The target is essential recombination function protein, with this sequence: MSNGIVNIKGKEYKTVALRVAEFRDKFPTYFLTTEIVKIDDDQCIIKAYVGQHQANGENHVFATGHAQEFRKASQINGTSYVENCETSAIGRALACLGIGGTEFASANEVVNAIHQQSNPVKEVVTEAQLTVAKNKLLDASKEGKLKEAFFALTPAVQEELREYANDLKKSA

Its binding site spans strands, helices and loops, and mixes hydrophobic, polar and charged side chains. The binder is a 66-residue minibinder, initially without a reliable pose, that starts as: SYPITFEAVDNAIFFRRNFGPDISAAELRRQVARSGAPHLSPDKRELLSAYDDETLDEILEGVRNQ

Predicted structure:
């Protein structure tokens, strides 16, 4: 039975699966998402993003990781190349966070990862989420707290509701 | 020597799962060479070039149960 810990030359390494479990336990408010950059019958390229939504309305991406896998790399796993690609990309993105106080990330490395240039995380925003957010913005506008309420929304919801919020401001 | 990285560990897991549970460094290199170096990604090719056989054997053995 695998426990996700590997020992090589007296040093411990954690598998990606264990790192993900620790990440979700330690950082429940952080996002970890993947994007298929390229996929066809021959190859897959995936980018992973780790970050946190900020109160000021920005998405701070702390780390990214890329992976590339080819379907023909093994005859046995012809259909698993996408899964392998995603796992590898996630592992690389998580490596910069020092999950569980690992030796791979010092305090300085975590700070540097936080300041890395980011791509926005693409989230699916449902109509129900938009309705709830619109009502929150309307209520906050009546209390003179529109700006505070707007920047408490996730960046994806902010983008969808920017014009709505501007309209509320004009009507104040 | 070249330090052992997260990528080396993850790629060694890939090699053992896809080329056999008892694959050695020497046998892995032979299989890659005989098959015409199939469509290995750059980081998997880097694993094969970055470590000598002794180090790569230790990495492969370390991931045996993964």
């Amino acid at each position: 039975m695998s426990n996700g810990i590997v020992n090589i030359k007296g040093k411990e390494y954690k598998t990606v699966a264990l790192r993900v479990a620790e990440f979700r336990d330690k950082f429940p408010t952080y996002f970890l998402t993947t994007e298929i950059v390229k996929i066809d019958d021959d190859q897959c390229i995936i980018k992973a993003y780790v970050g946190q939504h900020q109160a000021n309305g920005e998405n701070h991406v702390f780390a990214t990781g890329h992976a590339q896998e080819f379907r023909k790399a093994s005859q046995i796993n012809g259909t698993s190349y996408v899964e392998n690609c995603e796992t590898s990309a996630i592992g690389r993105a998580l490596a910069c966070l020092g999950i569980g106080g690992t030796e791979f990330a010092s305090a300085n490395e975590v700070v540097n990862a936080i300041h890395q240039q980011s791509n926005p995380v693409k989230e699916v925003v449902t109509e129900a989420q938009l309705t709830v957010a619109k009502n929150k913005l309307l209520d906050a506008s009546k209390e003179g707290k529109l700006k505070e309420a707007f920047f408490a929304l996730t960046p994806a919801v902010q983008e969808e509701l920017r014009e709505y919020a501007n309209d509320l401001k004009k009507s104040a | 020597s070249y330090p052992i990285t997260f990528e080396a560990v993850d790629n060694a897991i890939f090699f053992r799962r896809n080329f056999g549970p008892d694959i050695s460094a020497a046998e892995l290199r032979r299989q890659v060479a005989r098959s015409g170096a199939p469509h290995l990604s750059p980081d998997k090719r880097e694993l094969l070039s970055a470590y000598d056989d002794e180090t790569l054997d230790e990495i492969l053995e370390g991931v045996r149960n993964q």

Every structure and binding effect described here is computed, not measured. Each variant is compared with its parent, the best design so far. Residues belong to the binder unless identified as the target's.

## Variant 1

Is the variant with arginine in place of His39 better, worse or tied?

Prediction: Better. The binder now settles into a pose, with loop residue Arg39 forming a salt bridge to target Asp42 and resting against target Phe70. Arginine's reach and dependable positive charge plausibly suit this pairing of an acid and a ring. The mutation is carried forward.

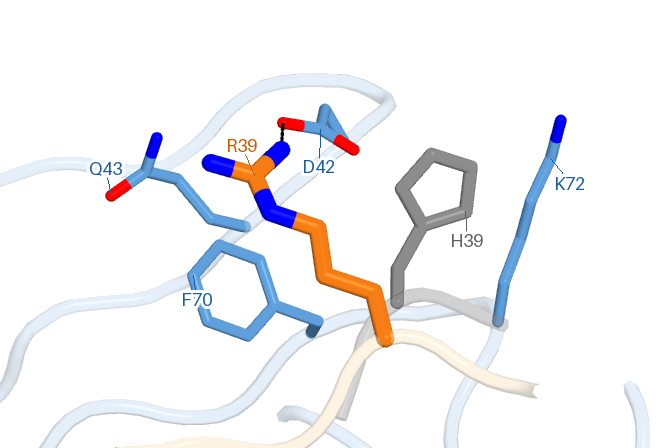
Arginine (orange) in place of His39 (gray), with target Asp42, Gln43, Phe70 and Lys72 in blue. Each close-up shows one of several predicted models, with close polar atoms joined by dashes; some don't hold up in repeat predictions, and the text doesn't count them.

## Variant 2

With leucine in place of Phe19 and phenylalanine in place of Leu40, where does the variant land relative to the parent?

Prediction: Below it. In the parent, Phe19 in helix 1 grazes target Ala73 and Gln75, while loop residue Leu40 grazes target Phe70 and Ala73. The variant has no reliable pose, which such light contacts do not explain.

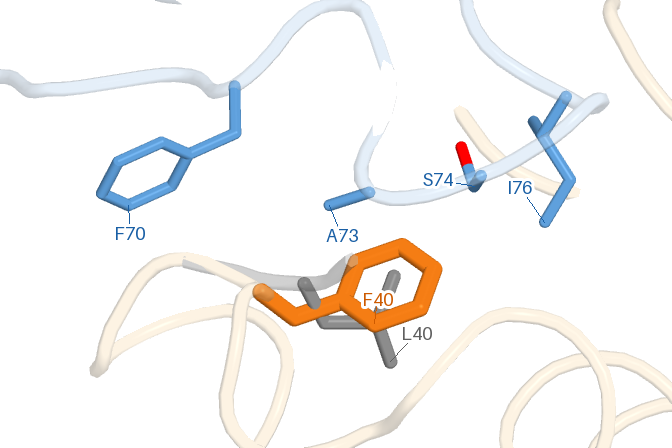
Phenylalanine in place of Leu40, with target Phe70 and Ala73.

## Variant 3

Can I put methionine in place of Glu58 without losing binding?

Prediction: No, binding is expected to drop. Glu58 in helix 4 lies against target Lys9, and with methionine the pose becomes uncertain. Methionine offers similar length but no charge, so attraction to the lysine may be what is missing.

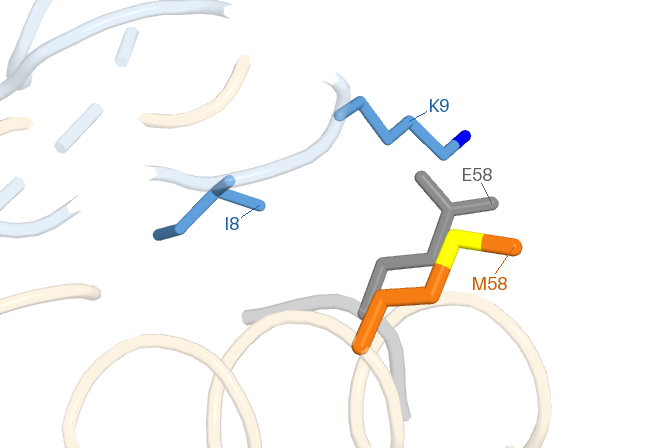
Methionine in place of Glu58, with target Ile8 and Lys9.

## Variant 4

Better, worse or tie: asparagine in place of Asp10, valine in place of Ile59 and tyrosine in place of Val63?

Prediction: Far worse. The parent's Asp10 forms a salt bridge with target Arg19, while Ile59 and Val63 meet target Ile8 and Val6, respectively. The variant cannot be placed with confidence. Lost charge or a disturbed hydrophobic fit along helix 4 could be responsible.

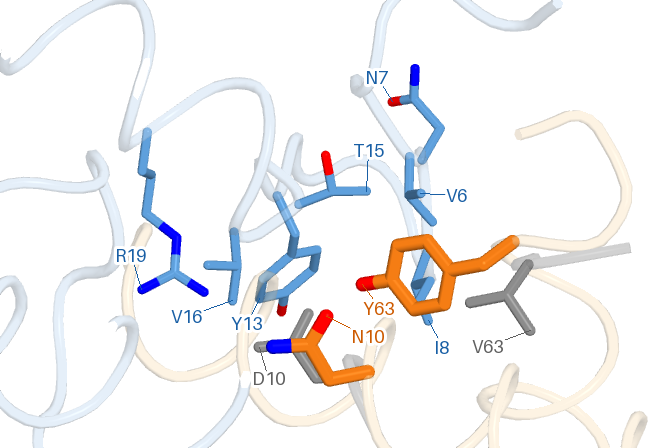
Asparagine in place of Asp10 and tyrosine in place of Val63, overlaid on the parent's pose, with target Val6 and Arg19.

## Variant 5

Where does a variant with glutamate in place of Asp10, valine in place of Pro38 and serine in place of Thr55 land?

Prediction: Far above the parent. Position 10 trades its salt bridge to target Arg19 for a hydrogen bond to the target's Val16 backbone and packing against target Val16 and Thr87, perhaps through glutamate's extra reach. Val38 meets target Ala73 as proline did, and Ser55 hydrogen-bonds to target Lys9, which threonine only brushed.

Elsewhere, Phe6 exchanges target Ala95 for target Val16 and Arg92, and Asn18 gains a hydrogen bond to target Ser80. No single mutation can take the credit, and all three are carried forward.

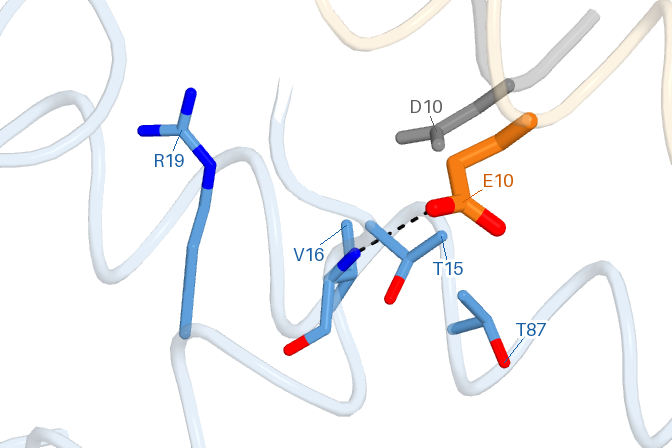
Glutamate in place of Asp10, with target Val16, Arg19 and Thr87.

## Variant 6

Can I use glutamine in place of Glu58 and keep binding?

Prediction: No, computed binding falls sharply. In this parent, Glu58 both touches target Lys9 and forms a salt bridge with it. Glutamine nearly preserves the shape, yet leaves no dependable pose, which points to the negative charge as the useful feature.

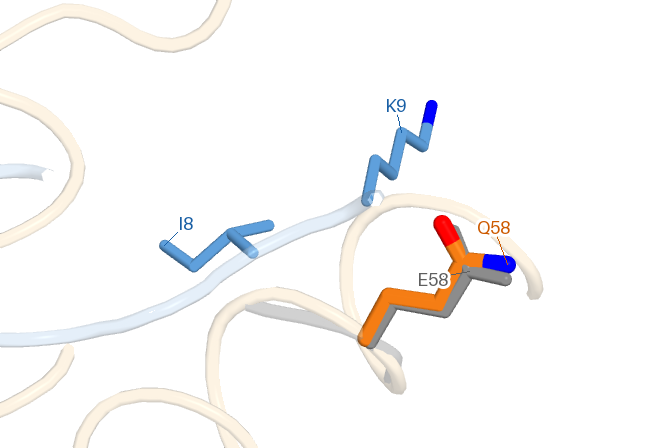
Glutamine in place of Glu58, overlaid on the parent's pose, with target Ile8 and Lys9.

## Variant 7

Which tag fits asparagine in place of Phe19: better, worse or tie?

Prediction: Far worse. Phe19 rests against target Gln75, and with asparagine the binder's placement is unresolved. A small polar side chain probably cannot supply the nonpolar surface that covers this target loop.

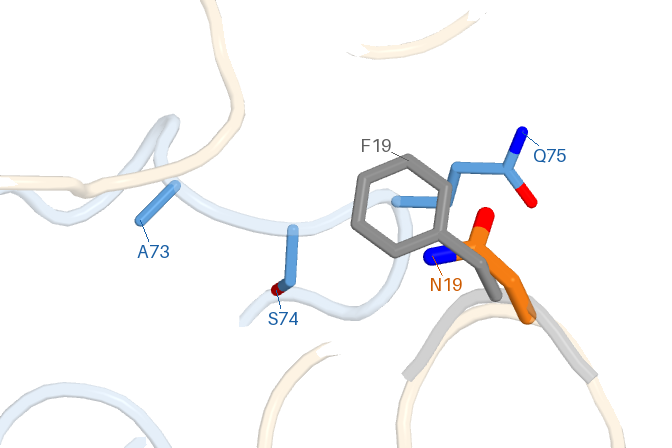
Asparagine in place of Phe19, overlaid on the parent's pose, with target Ala73, Ser74 and Gln75.

## Variant 8

Where do tyrosine in place of Phe6 and tyrosine in place of Phe14 leave the design?

Prediction: Far below the parent. Position 6 leaves target Val16, Gly91 and Arg92 for target Tyr13, Ala105 and Ser106. Position 14 keeps target Asn84 but loses target Ala73 and Ser74. The added hydroxyls may fit poorly where helix 1 meets the target, though their effects cannot be separated.

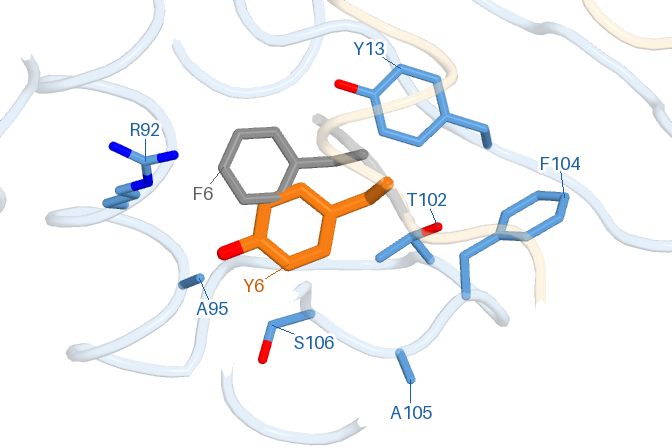
Tyrosine in place of Phe6, with target Tyr13, Arg92, Ala105 and Ser106.

## Variant 9

Does binding hold with glutamate in place of Asn18, asparagine in place of Arg39 and lysine in place of Ser41?

Prediction: No, a large loss is expected. In the parent, Asn18 hydrogen-bonds to target Ser74 and Ser80, Arg39 pairs with target Asp42, and Ser41 hydrogen-bonds to target Glu69. No clear pose remains, and disruption of any of these polar links could account for that.

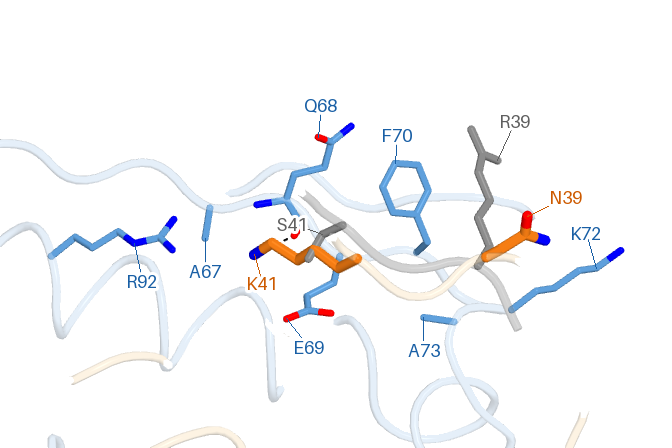
Lysine in place of Ser41 and asparagine in place of Arg39, with target Glu69, Phe70 and Ala73.

## Variant 10

Better, worse or tie: lysine in place of Phe14, proline in place of Asp43 and glutamine in place of Asn65?

Prediction: Far worse. Lys14 hydrogen-bonds to target Asn84 and Ser88 but gives up the ring's contacts with target Ala73 and Ser74. Pro43 only skims target Arg92, formerly a salt-bridge partner, and Gln65 picks up a faint contact with target Ser2. Lost aromatic packing or a proline in helix 3 may outweigh the new bonds.

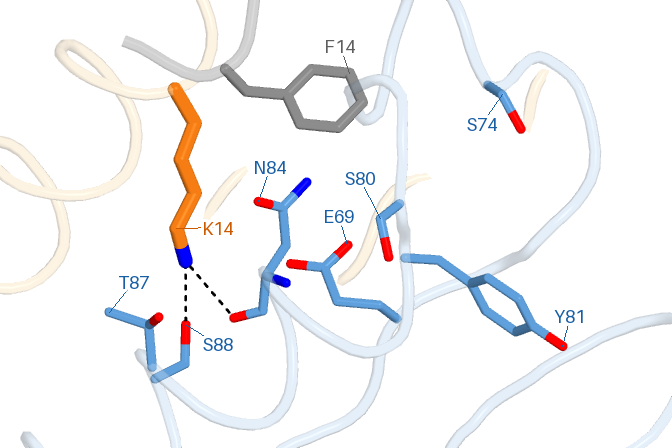
Lysine in place of Phe14, with target Ser74, Asn84 and Ser88.

## Variant 11

Where does a variant with glutamine in place of Glu10, valine in place of Gln31 and valine in place of Arg39 rank?

Prediction: Far below the parent. Its pose is uncertain. The parent's Gln31 only brushes target Gln75, whereas Glu10 bonds to the target's Val16 backbone and Arg39 engages target Asp42, Phe70 and Ala73. Removing those two charged residues seems the likelier cause.

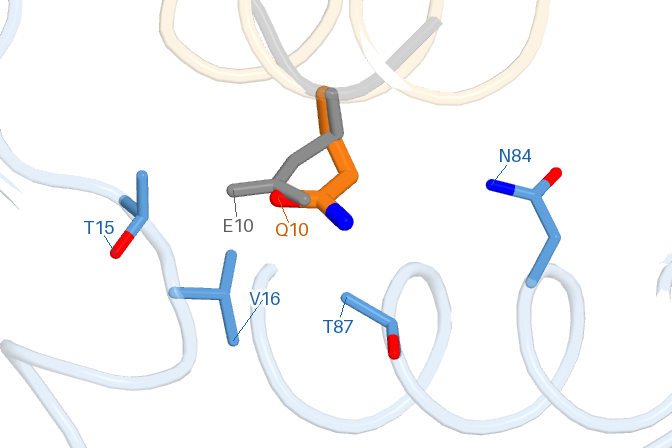
Glutamine in place of Glu10, overlaid on the parent's pose, with target Val16 and Thr87.

## Variant 12

Can I order glutamate in place of Val9, asparagine in place of Arg39 and valine in place of Gly62 without sacrificing binding?

Prediction: No, modelled binding drops steeply. No convincing pose emerges. Glutamate puts a charge where Val9 lay against target Tyr13, asparagine cannot form a salt bridge with target Asp42, and valine adds bulk where Gly62 skirted target Val6, Asn7 and Ile8. Each could contribute.

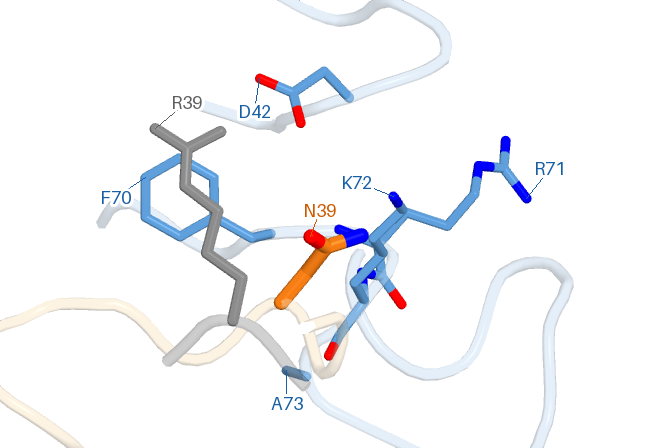
Asparagine in place of Arg39, overlaid on the parent's pose, with target Asp42 and Phe70.

## Variant 13

Is leucine in place of Phe19, on its own, better, worse or tied?

Prediction: Roughly tied. Leucine keeps the contact with target Gln75 and adds target Ile76, suggesting that hydrophobic bulk suffices without a ring. This also casts suspicion on the Leu40 mutation in variant 2, although that had a different parent. Phe19 stays.

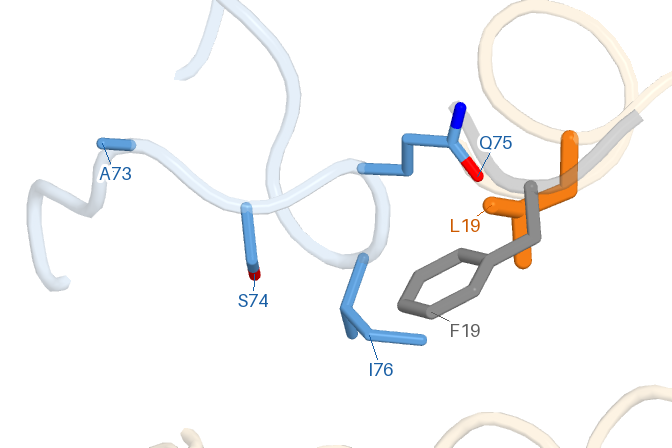
Leucine in place of Phe19, with target Gln75 and Ile76.

## Variant 14

Where does the design land with tyrosine in place of Phe19, leucine in place of Lys44 and leucine in place of Ile59?

Prediction: Far below the parent. Position 19 moves from target Gln75 to target Ile76 and Asn77, and position 59 loosens against target Ile8. Lys44 had a salt bridge to target Glu69 and a hydrogen bond to target Asn84, whereas leucine merely grazes target Ala73. That polar loss is a plausible cause, but it is not isolated.

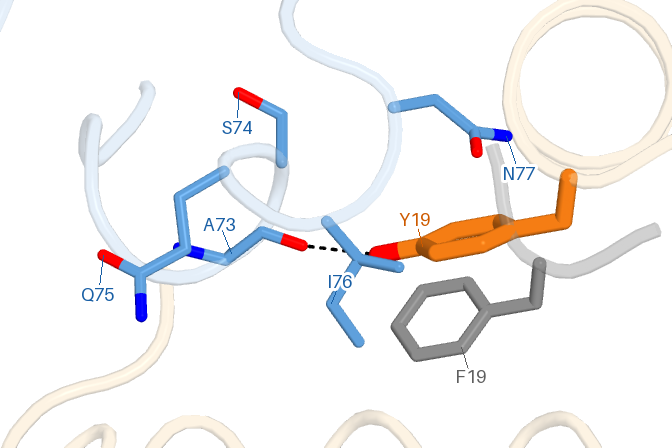
Tyrosine in place of Phe19, with target Gln75, Ile76 and Asn77.

## Variant 15

Is binding preserved with aspartate in place of Phe6, glutamine in place of Asn18 and threonine in place of Ser55?

Prediction: No, it is expected to weaken. The pose shifts, and a salt bridge from Asp6 to target Arg19 replaces the ring's packing on target Val16, Gly91 and Arg92. Position 18 bonds to the target backbone at Ile76 and Asn77 instead of to target Ser74 and Ser80, while Thr55 scarcely reaches target Lys9. The new polar contacts apparently fail to repay those lost.

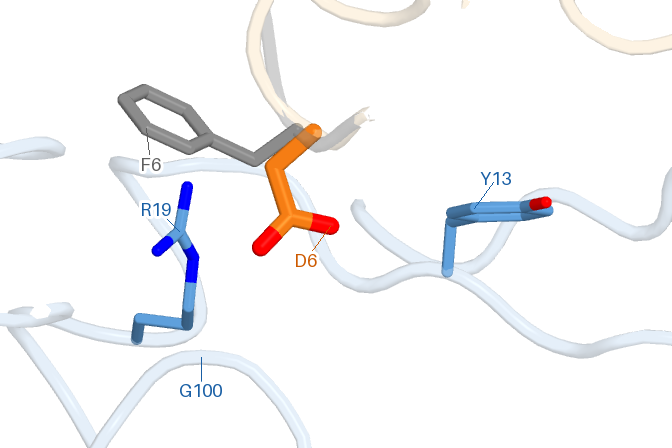
Aspartate in place of Phe6, the parent overlaid on the new pose, with target Tyr13 and Arg19.

## Variant 16

Better, worse or tie: arginine in place of Glu10 and lysine in place of Ile13?

Prediction: Far worse. The parent's Glu10 fits against target Val16 and Thr87, and Ile13 lightly touches target Thr15. The variant has no settled pose. Arginine's side chain cannot accept a backbone hydrogen bond as glutamate's does, which may matter, though the lysine could also contribute.

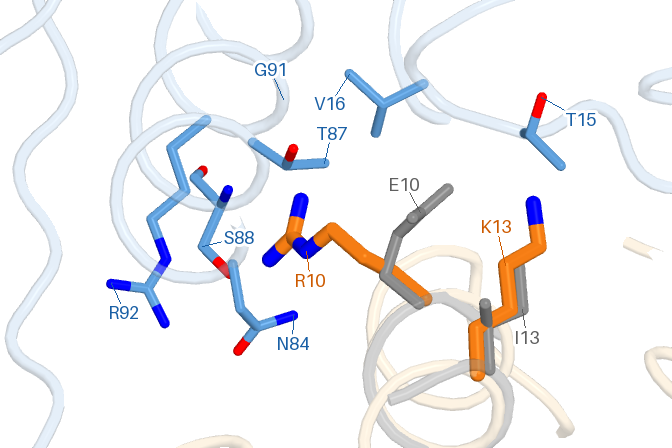
Arginine in place of Glu10 and lysine in place of Ile13, overlaid on the parent's pose, with target Thr15, Val16 and Thr87.

## Variant 17

Can I order lysine in place of Asp43 and threonine in place of Ser55 without losing binding?

Prediction: Yes, binding is expected to improve. The contacts do not readily explain why. Position 43 swaps a salt bridge with target Arg92 for a like charge beside it, and Glu58 loses its salt bridge to target Lys9, while Thr55 keeps serine's hydrogen bond to that lysine. New packing of Ser41 on target Phe70 and Lys44 on target Ala73 may compensate. Both mutations are carried forward.

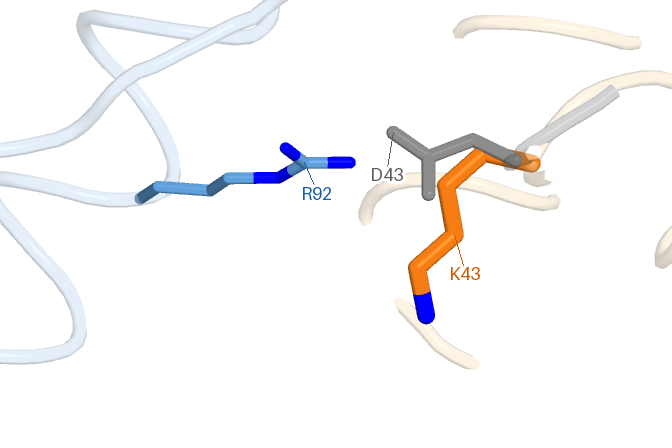
Lysine in place of Asp43, with target Arg92.

## Variant 18

Where do tryptophan in place of Arg17 and phenylalanine in place of Glu58 put the variant?

Prediction: Far below the parent. Arg17 has no consistent target contact, while Glu58 still lies against target Lys9. With both replaced, the pose is unreliable. This fits the earlier losses on removing the acid at 58, although tryptophan's bulk may also interfere.

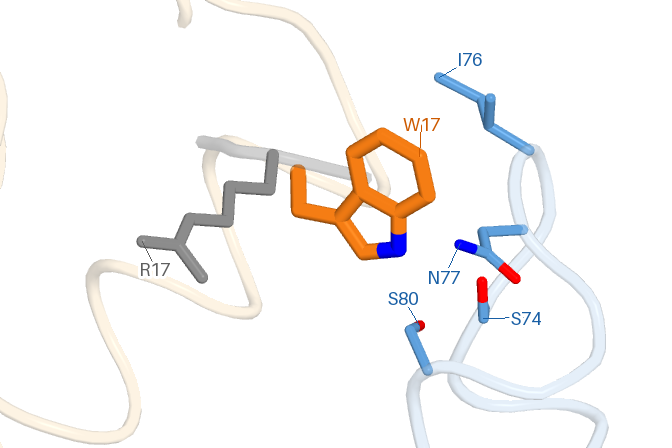
Tryptophan in place of Arg17, overlaid on the parent's pose, with target Ser74, Ile76, Asn77 and Ser80.

## Variant 19

Better, worse or tie: proline in place of Tyr2 and aspartate in place of Glu58?

Prediction: About a tie. Neither residue at position 2 touches the target steadily, and Asp58 rests against target Lys9 as glutamate did. A shorter side chain seems acceptable when the negative charge remains. The parent is retained.

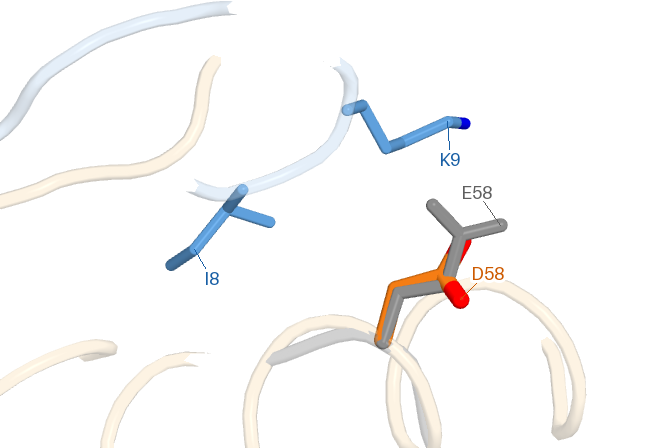
Aspartate in place of Glu58, the parent overlaid on the new pose, with target Ile8 and Lys9.

## What the predictions favor

The best design overall is variant 17: SYPITFEAVENAIFFRRNFGPDISAAELRRQVARSGAVRLSPKKRELLSAYDDETLDEILEGVRNQ

It ranks far above the start and has a confidently predicted interface. It differs by Glu10, Val38, Arg39 and Lys43, with position 55 back at threonine. Of these, only Arg39 was introduced alone.

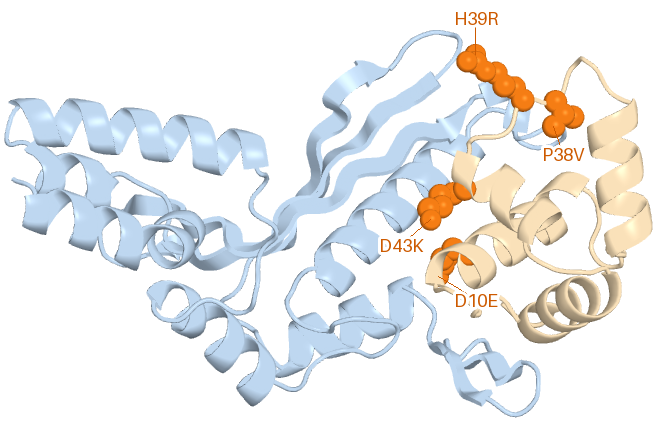
The final complex, with the target pale blue, the binder pale orange and side chains that differ from the start as orange spheres.

Along helix 1, the predictions favor phenylalanine at 6 against target Val16, Gly91 and Arg92, and at 14 against target Ala73, Tyr81 and Asn84. Glutamate at 10 bonds to the target's Val16 backbone, and asparagine at 18 to target Ser74 and Ser80. Position 19 prefers a sizeable hydrophobic residue, phenylalanine or leucine, although it is not among the final design's main contacts.

Further along, the favored pairings are Arg39 with target Asp42 and Phe70, and Ser41 and Lys44 with target Glu69. Helix 4 offers a small hydroxyl side chain at 55 and an acid at 58 to target Lys9, and hydrophobic Ile59 and Val63 to target Ile8 and Val6.

The clearest things to avoid are a neutral residue at 58 and a small polar one at 19. Replacing Phe6, Phe14, Arg39 or Lys44, or removing the acid at 10, also accompanies weaker predicted binding, though that evidence comes from variants with several mutations.